# Interface mutations in a minibinder against a phage protein from Bacilli

The binder covers a surface of its target, a phage protein from Bacilli, that comprises a helix bearing aromatic and basic side chains, a largely polar loop and adjoining strands.

Target sequence: MRKYYYFRDKQGYFKLAYTPEGKRVIVRTWNKRQAYRTSSKWLIKHMVSKWLVGYYYWVEEGAVD

Starting minibinder, 81 residues: GLSDREKAEQVADMVIAFIYDDYPDAKVKITAYRLSKNDDGDNVMLITLEVTDKGKTKTIIIENEMDDKGNLIPNTVEIVN

Folding the sequences together gives this model.
């Protein structure tokens, strides 16, 4: 069974979105199907060290539905 | 709508950015993209990157889920090799 990792805070799960100008932003959603998820340790490492710097969050483990 | 090439570029952008963060002198190109199925039976776009750094080349295979209309499902990029 594949496990996915999600990033979240008390406002919801983190989702990557882009402005019309192409700028990356983090938005919250309670819909896990729309939230960023991955099982790749490499992608997790880079999200943490690059794109999520300065955010408060924790990592939540989920299973494939 | 986006062409298959444009979809592949959109999917690859995140991974390419992370590669350049680690390897600022690397050259990265998309060498293949095609529609496929993942292990769970979901439709995916399967994309091959070749990363050349200091004379060495590595292959990274990534996938992104697609809906039944052929659109990319956001936030589903995976590295599969």
């Amino acid at each position: 069974m594949r496990k996915y990792y999600y990033f979240r805070d008390k406002q919801g799960y983190f989702k990557l979105a882009y402005t019309p100008e192409g700028k990356r932003v983090i938005v919250r959603t309670w819909n896990k199907r729309q939230a960023y998820r991955t099982s790749s340790k490499w992608l997790i490492k880079h999200m943490v060290s690059k794109w999520l710097v300065g955010y408060y969050y924790w990592v939540e483990e989920g299973a494939v539905d | 709508g986006l062409s298959d090439r444009e979809k592949a570029e959109q999917v690859a952008d995140m991974v390419i950015a992370f590669i350049y963060d680690d390897y600022p002198d690397a050259k990265v190109k998309i060498t293949a993209y095609r529609l496929s199925k993942n292990d769970d039976g979901d439709n995916v776009m399967l994309i091959t990157l070749e990363v050349t750094d200091k004379g060495k080349t590595k292959t990274i295979i990534i996938e992104n889920e697609m809906d039944d209309k052929g659109n990319l499902i956001p936030n589903t990029v995976e590295i599969v090799n």

All structures and effects on binding are computed, not measured, and may be mistaken. Each design is made from, and compared with, the best so far, called the incumbent. Mutated residues always belong to the binder.

## Asn75 to Phe and Glu78 to Leu

Both residues lie in a loop: Asn75 hydrogen-bonds to the backbone of target Leu16, and Glu78 to target Thr38 and the Ser39 backbone. The design is inferior by the score. It cannot be placed reliably on the target, perhaps because neither hydrophobic replacement can make those bonds.

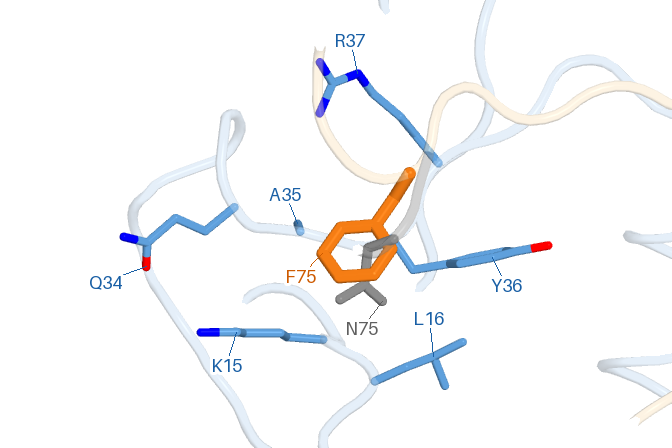
Asn75 to Phe, with the old side chain gray, the new one orange and target residues, including Leu16 and Tyr36, blue. Each close-up shows one of several predicted models, with close polar atoms joined by dashes; the text follows the consensus of the predictions, so the two can differ.

## Phe18 to Leu and Asp22 to Glu

In the first helix, Phe18 nestles among target Trp42, Leu43, His46, Met47, Lys50 and Trp51, while Asp22 hydrogen-bonds to His46. These mutations together are expected to hurt. No dependable complex emerges; either the missing ring or the longer acid could be responsible.

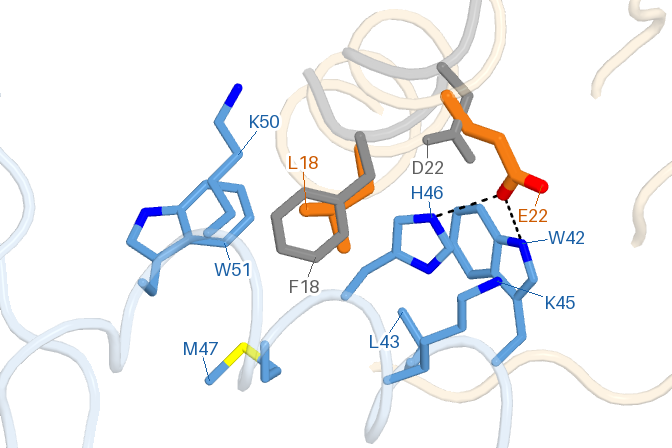
Phe18 to Leu and Asp22 to Glu beside target Trp42, His46 and Trp51.

## Glu65 to Pro and Glu78 to Arg

Glu65, in the third strand, forms a salt bridge with target Arg37, and Glu78 engages the same target loop. The score marks this design as inferior, and its placement is uncertain. Proline removes the bridging charge and may distort the strand, while arginine may be repelled by nearby basic residues.

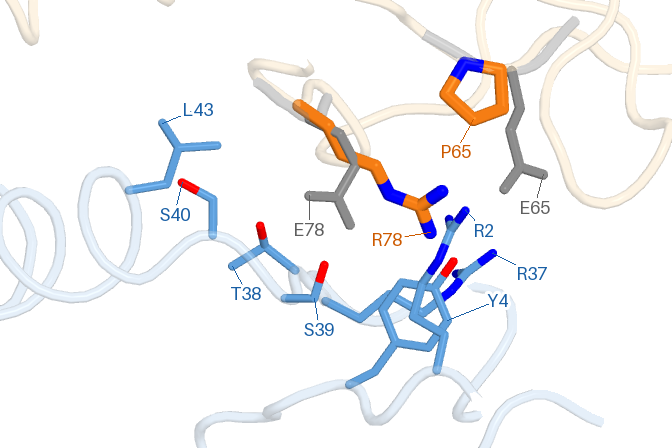
Glu65 to Pro and Glu78 to Arg, overlaid on the earlier pose near target Arg2, Arg37 and Thr38.

## Asp22 to Phe and Thr76 to Gly

Asp22 bonds to target His46, whereas loop residue Thr76 only grazes target Arg37. The pair of changes is expected to hurt. With no reliable pose, a lost hydrogen bond and a floppier loop both remain possible causes.

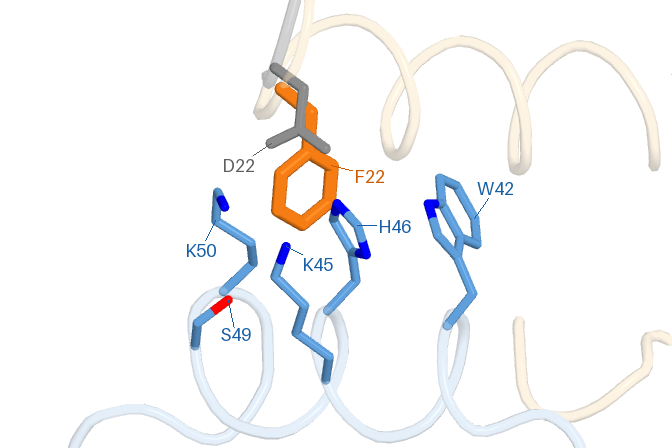
Asp22 to Phe, superimposed on the earlier pose beside target Trp42, Lys45 and His46.

## Ile79 to Leu

Loop residue Ile79 rests against target Trp42 and Leu43. The score is essentially unchanged, so isoleucine stays. Leucine keeps both contacts and adds target Ser40, suggesting that either aliphatic shape fits.

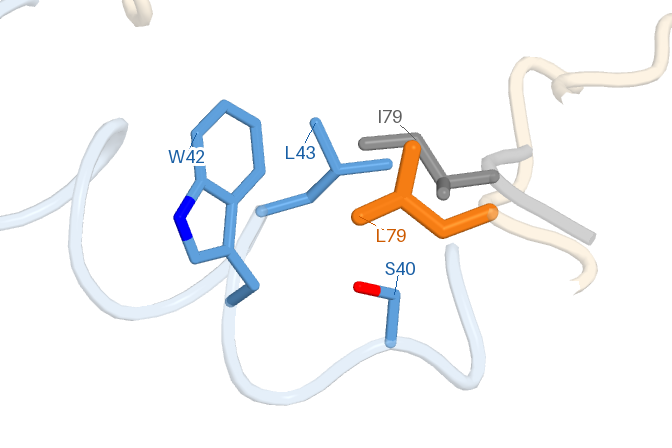
Ile79 to Leu with target Ser40, Trp42 and Leu43.

## Phe18 to Leu

This design alters only the ring lying among target Trp42, His46 and Trp51. It is inferior by the score and yields no trustworthy pose. Hydrophobicity alone seems insufficient, as leucine lacks the broad, flat face that suits aromatic neighbors.

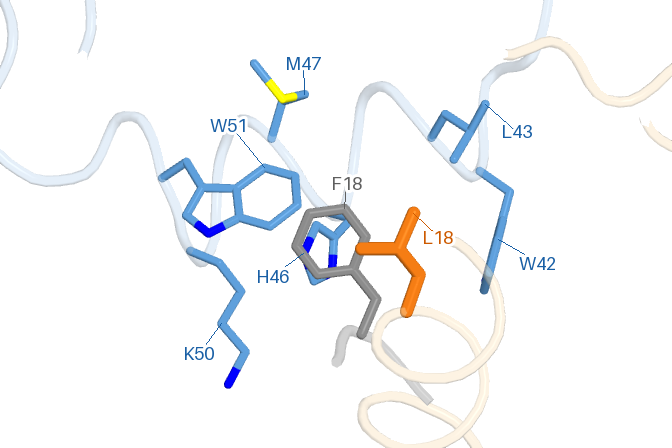
Phe18 to Leu amid target Trp42, His46, Met47 and Trp51.

## Met14 to Tyr and Glu78 to Asp

Met14, in the first helix, touches target Tyr36, Met47 and Trp51; Glu78 bonds to target Thr38 and the Ser39 backbone. Far superior by the score, this design becomes the incumbent.

Tyr14 hydrogen-bonds to target Tyr36. Asp78 forms a salt bridge with target Arg2 and hydrogen-bonds to the Thr38 and Ser39 side chains and the Ser39 and Ser40 backbone. Binder Asp21 also gains a bridge to target Lys50, while Phe18 leaves target Met47. The shorter acid plausibly fits the loop better, but neither mutation is tested alone.

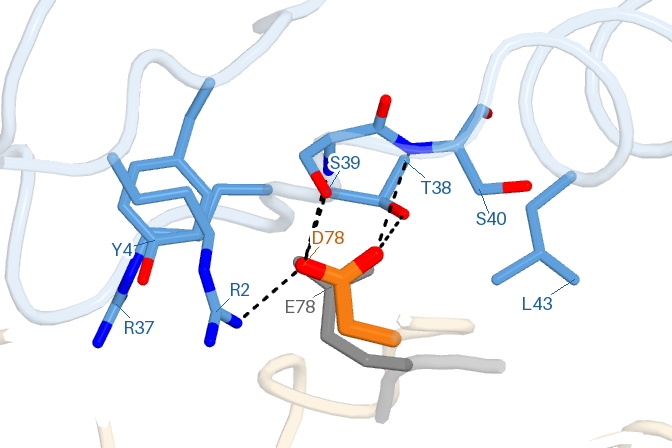
Glu78 to Asp with target Arg2, Thr38, Ser39 and Ser40.

## Phe18 to His and Asp22 to Glu

Phe18 lies against the target helix, where Asp22 now hydrogen-bonds to Trp42 and His46 and pairs with Lys45. The mutations are expected to hurt greatly. His18 hydrogen-bonds to target His46, but Glu22 keeps only its Trp42 bond. Binder Val15 and Ile19 lose target Trp42 and the Asp21 bridge breaks, suggesting a shifted helix.

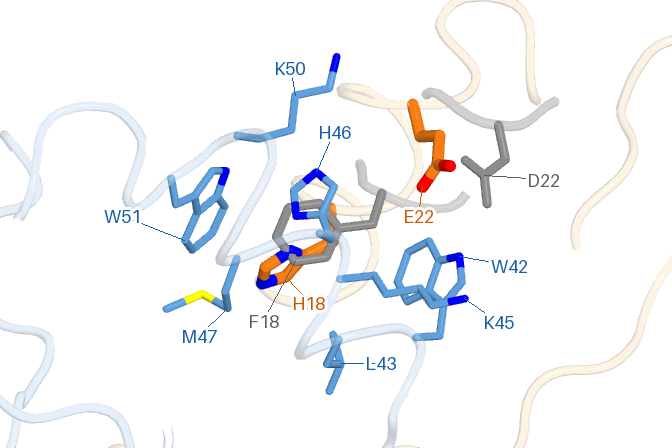
Phe18 to His and Asp22 to Glu near target Trp42, Lys45 and His46.

## Tyr14 to Met and Asp78 to Tyr

Tyr14 bonds to target Tyr36, and Asp78 holds target Arg2 and the polar loop. By the score, the result is far inferior, and no convincing pose is found. A bulky, neutral ring probably cannot replace the carboxylate, though the return to methionine may contribute.

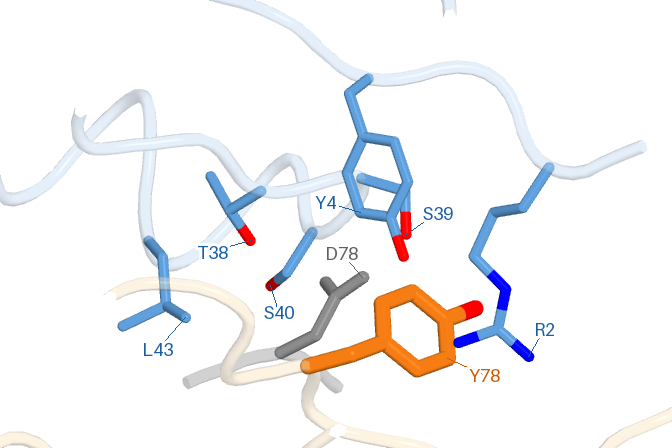
Asp78 to Tyr beside target Arg2, Thr38 and Ser39.

## Tyr14 to Phe and Phe18 to His

Tyr14 reaches target Tyr36, one helical turn from where Phe18 meets the target's aromatic cluster. The design scores about level with the incumbent, which is retained. Phe14 contacts target Leu16, Arg24 and Tyr36, while His18 touches only target Trp42 and His46. New packing at one position may offset losses at the other.

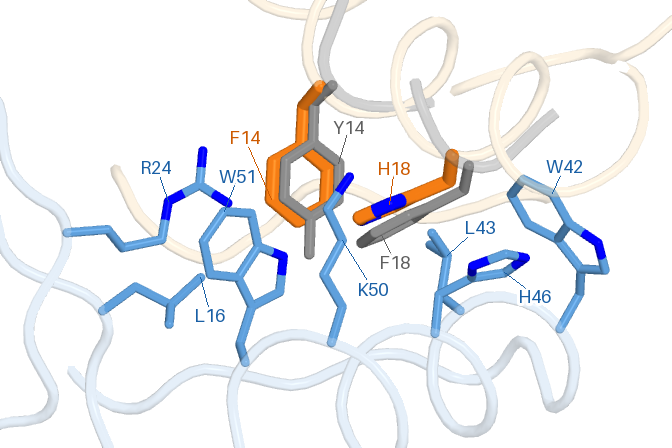
Tyr14 to Phe and Phe18 to His with target Leu16, Arg24, Trp42 and His46.

## Phe18 to His

Here Phe18, which touches target Trp42, Leu43, His46, Lys50 and Trp51, changes alone. The mutation is expected to hurt substantially. Although His18 hydrogen-bonds to target His46, binder Val15 and Ile19 again lose target Trp42, and the Asp21 bridge disappears. The polar ring seems to unsettle the helix, a cost that Phe14 may have compensated for in the previous design.

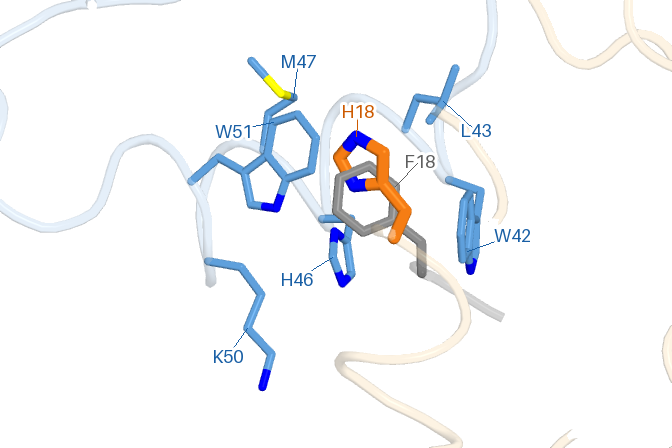
Phe18 to His among target Trp42, His46 and Trp51.

## Asp22 to Ala

Asp22 links to target Trp42, Lys45 and His46. Its truncation gives a far inferior design by the score, with no reliable pose. Alanine offers neither charge nor side-chain hydrogen bonds, so the acid is probably an anchor.

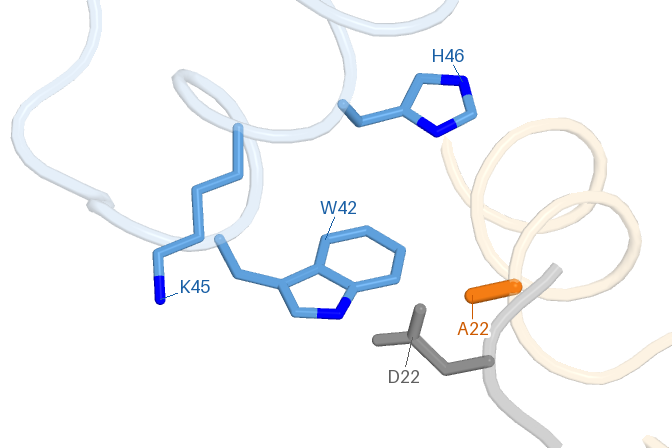
Asp22 to Ala facing target Trp42, Lys45 and His46.

## Val77 to Thr

Loop residue Val77 only brushes target Arg37, Thr38 and Leu43. The mutation is expected to help and is carried forward. Thr77 makes the same marginal contacts, and binder Tyr14 loses its bond to target Tyr36, so the contacts do not explain the gain.

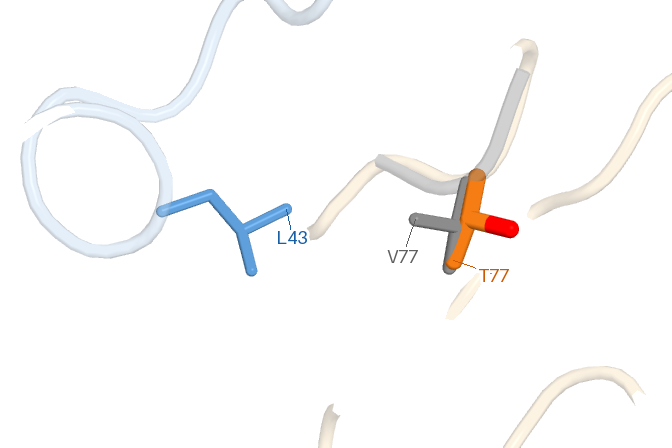
Val77 to Thr near target Leu43.

## Tyr14 to Glu and Asn38 to Arg

Tyr14 now leans on target Trp51, and Asn38, in the first strand, scarcely reaches target Arg2. The design is superior by the score, and both mutations are kept.

Glu14 has no persistent target contact. Arg38 hydrogen-bonds to target Tyr4 and lies against Arg2 despite their like charges, while binder Asp78 loses its bridge to that arginine. The new contacts may outweigh these costs, but the two mutations' contributions cannot be separated.

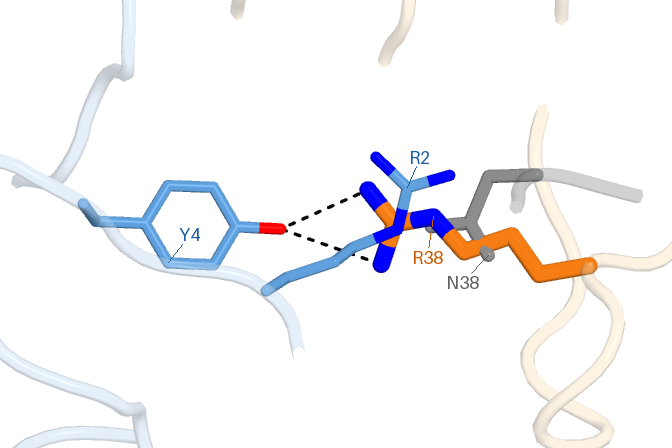
Asn38 to Arg with target Arg2 and Tyr4.

## Phe18 to Ser and Asp21 to Leu

Phe18 occupies the aromatic cluster, and Asp21, on the same helix, pairs with target Lys50. Replacing both is expected to hurt severely. Ser18 retains only target Trp42 and His46, Leu21 hardly meets the target, and binder Asp22 loses its salt bridge. Lost packing and charge pairing probably outweigh new contacts elsewhere with target Met47 and Tyr36.

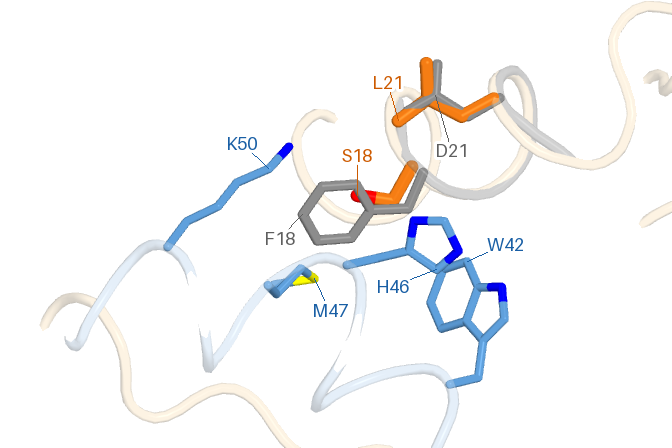
Phe18 to Ser and Asp21 to Leu, with the old binder overlaid on the new pose near target Trp42, His46 and Lys50.

## Phe18 to Leu and Ile79 to Glu

Phe18 and Ile79 both cover target Trp42 and Leu43. This design is far inferior by the score. Leu18 touches only target His46 and Trp51, and Glu79 hydrogen-bonds to target Ser40. Binder Asp78 regains its salt bridge, but Asp22 loses its own. Uncovering the shared hydrophobic patch is a likely cause.

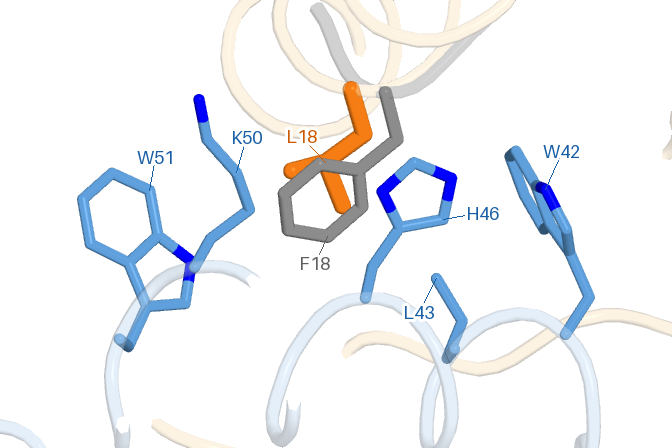
Phe18 to Leu beside target Trp42, Leu43, His46 and Trp51.

## Met14 to Glu, Asn38 to Arg, Val77 to Thr and Glu78 to Asp

The best design overall carries these mutations. It is far superior to the start by the score, and its interface is predicted with confidence.

Final sequence: GLSDREKAEQVADEVIAFIYDDYPDAKVKITAYRLSKRDDGDNVMLITLEVTDKGKTKTIIIENEMDDKGNLIPNTTDIVN

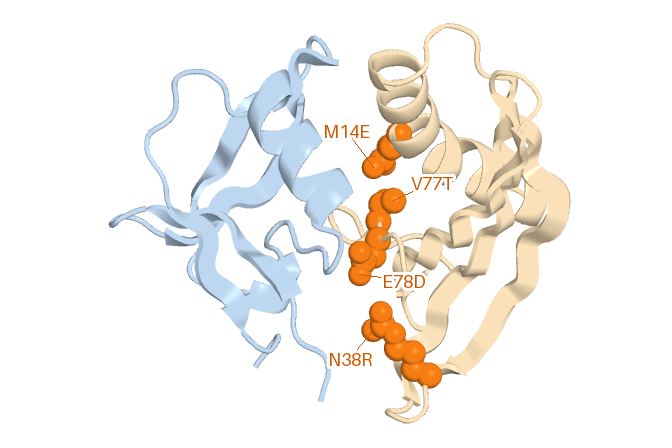
The final complex, with the target pale blue, the binder pale orange and side chains that differ from the start as orange spheres.

Against the target helix, the predictions favor phenylalanine at binder position 18, with aliphatic residues at 15, 19 and 79 around target Trp42; isoleucine and leucine serve about equally at 79. Aspartates at 21 and 22 complement target Lys50 and Lys45.

Along the target loop, they favor polar binder residues: Asp78 for target Thr38 through Ser40, Asn75 for nearby backbone, and Glu65 for target Arg37. Binder Glu63 and Arg38 meet target Arg2 on the same side. Threonine is preferred at 77 for unclear reasons, and position 14 needs no steady contact.

The predictions disfavor smaller or polar residues at 18 and removal of the acid at 22. On the weaker evidence of paired mutations, they also disfavor hydrophobic, bulky or basic residues at 78 and an acid at 79.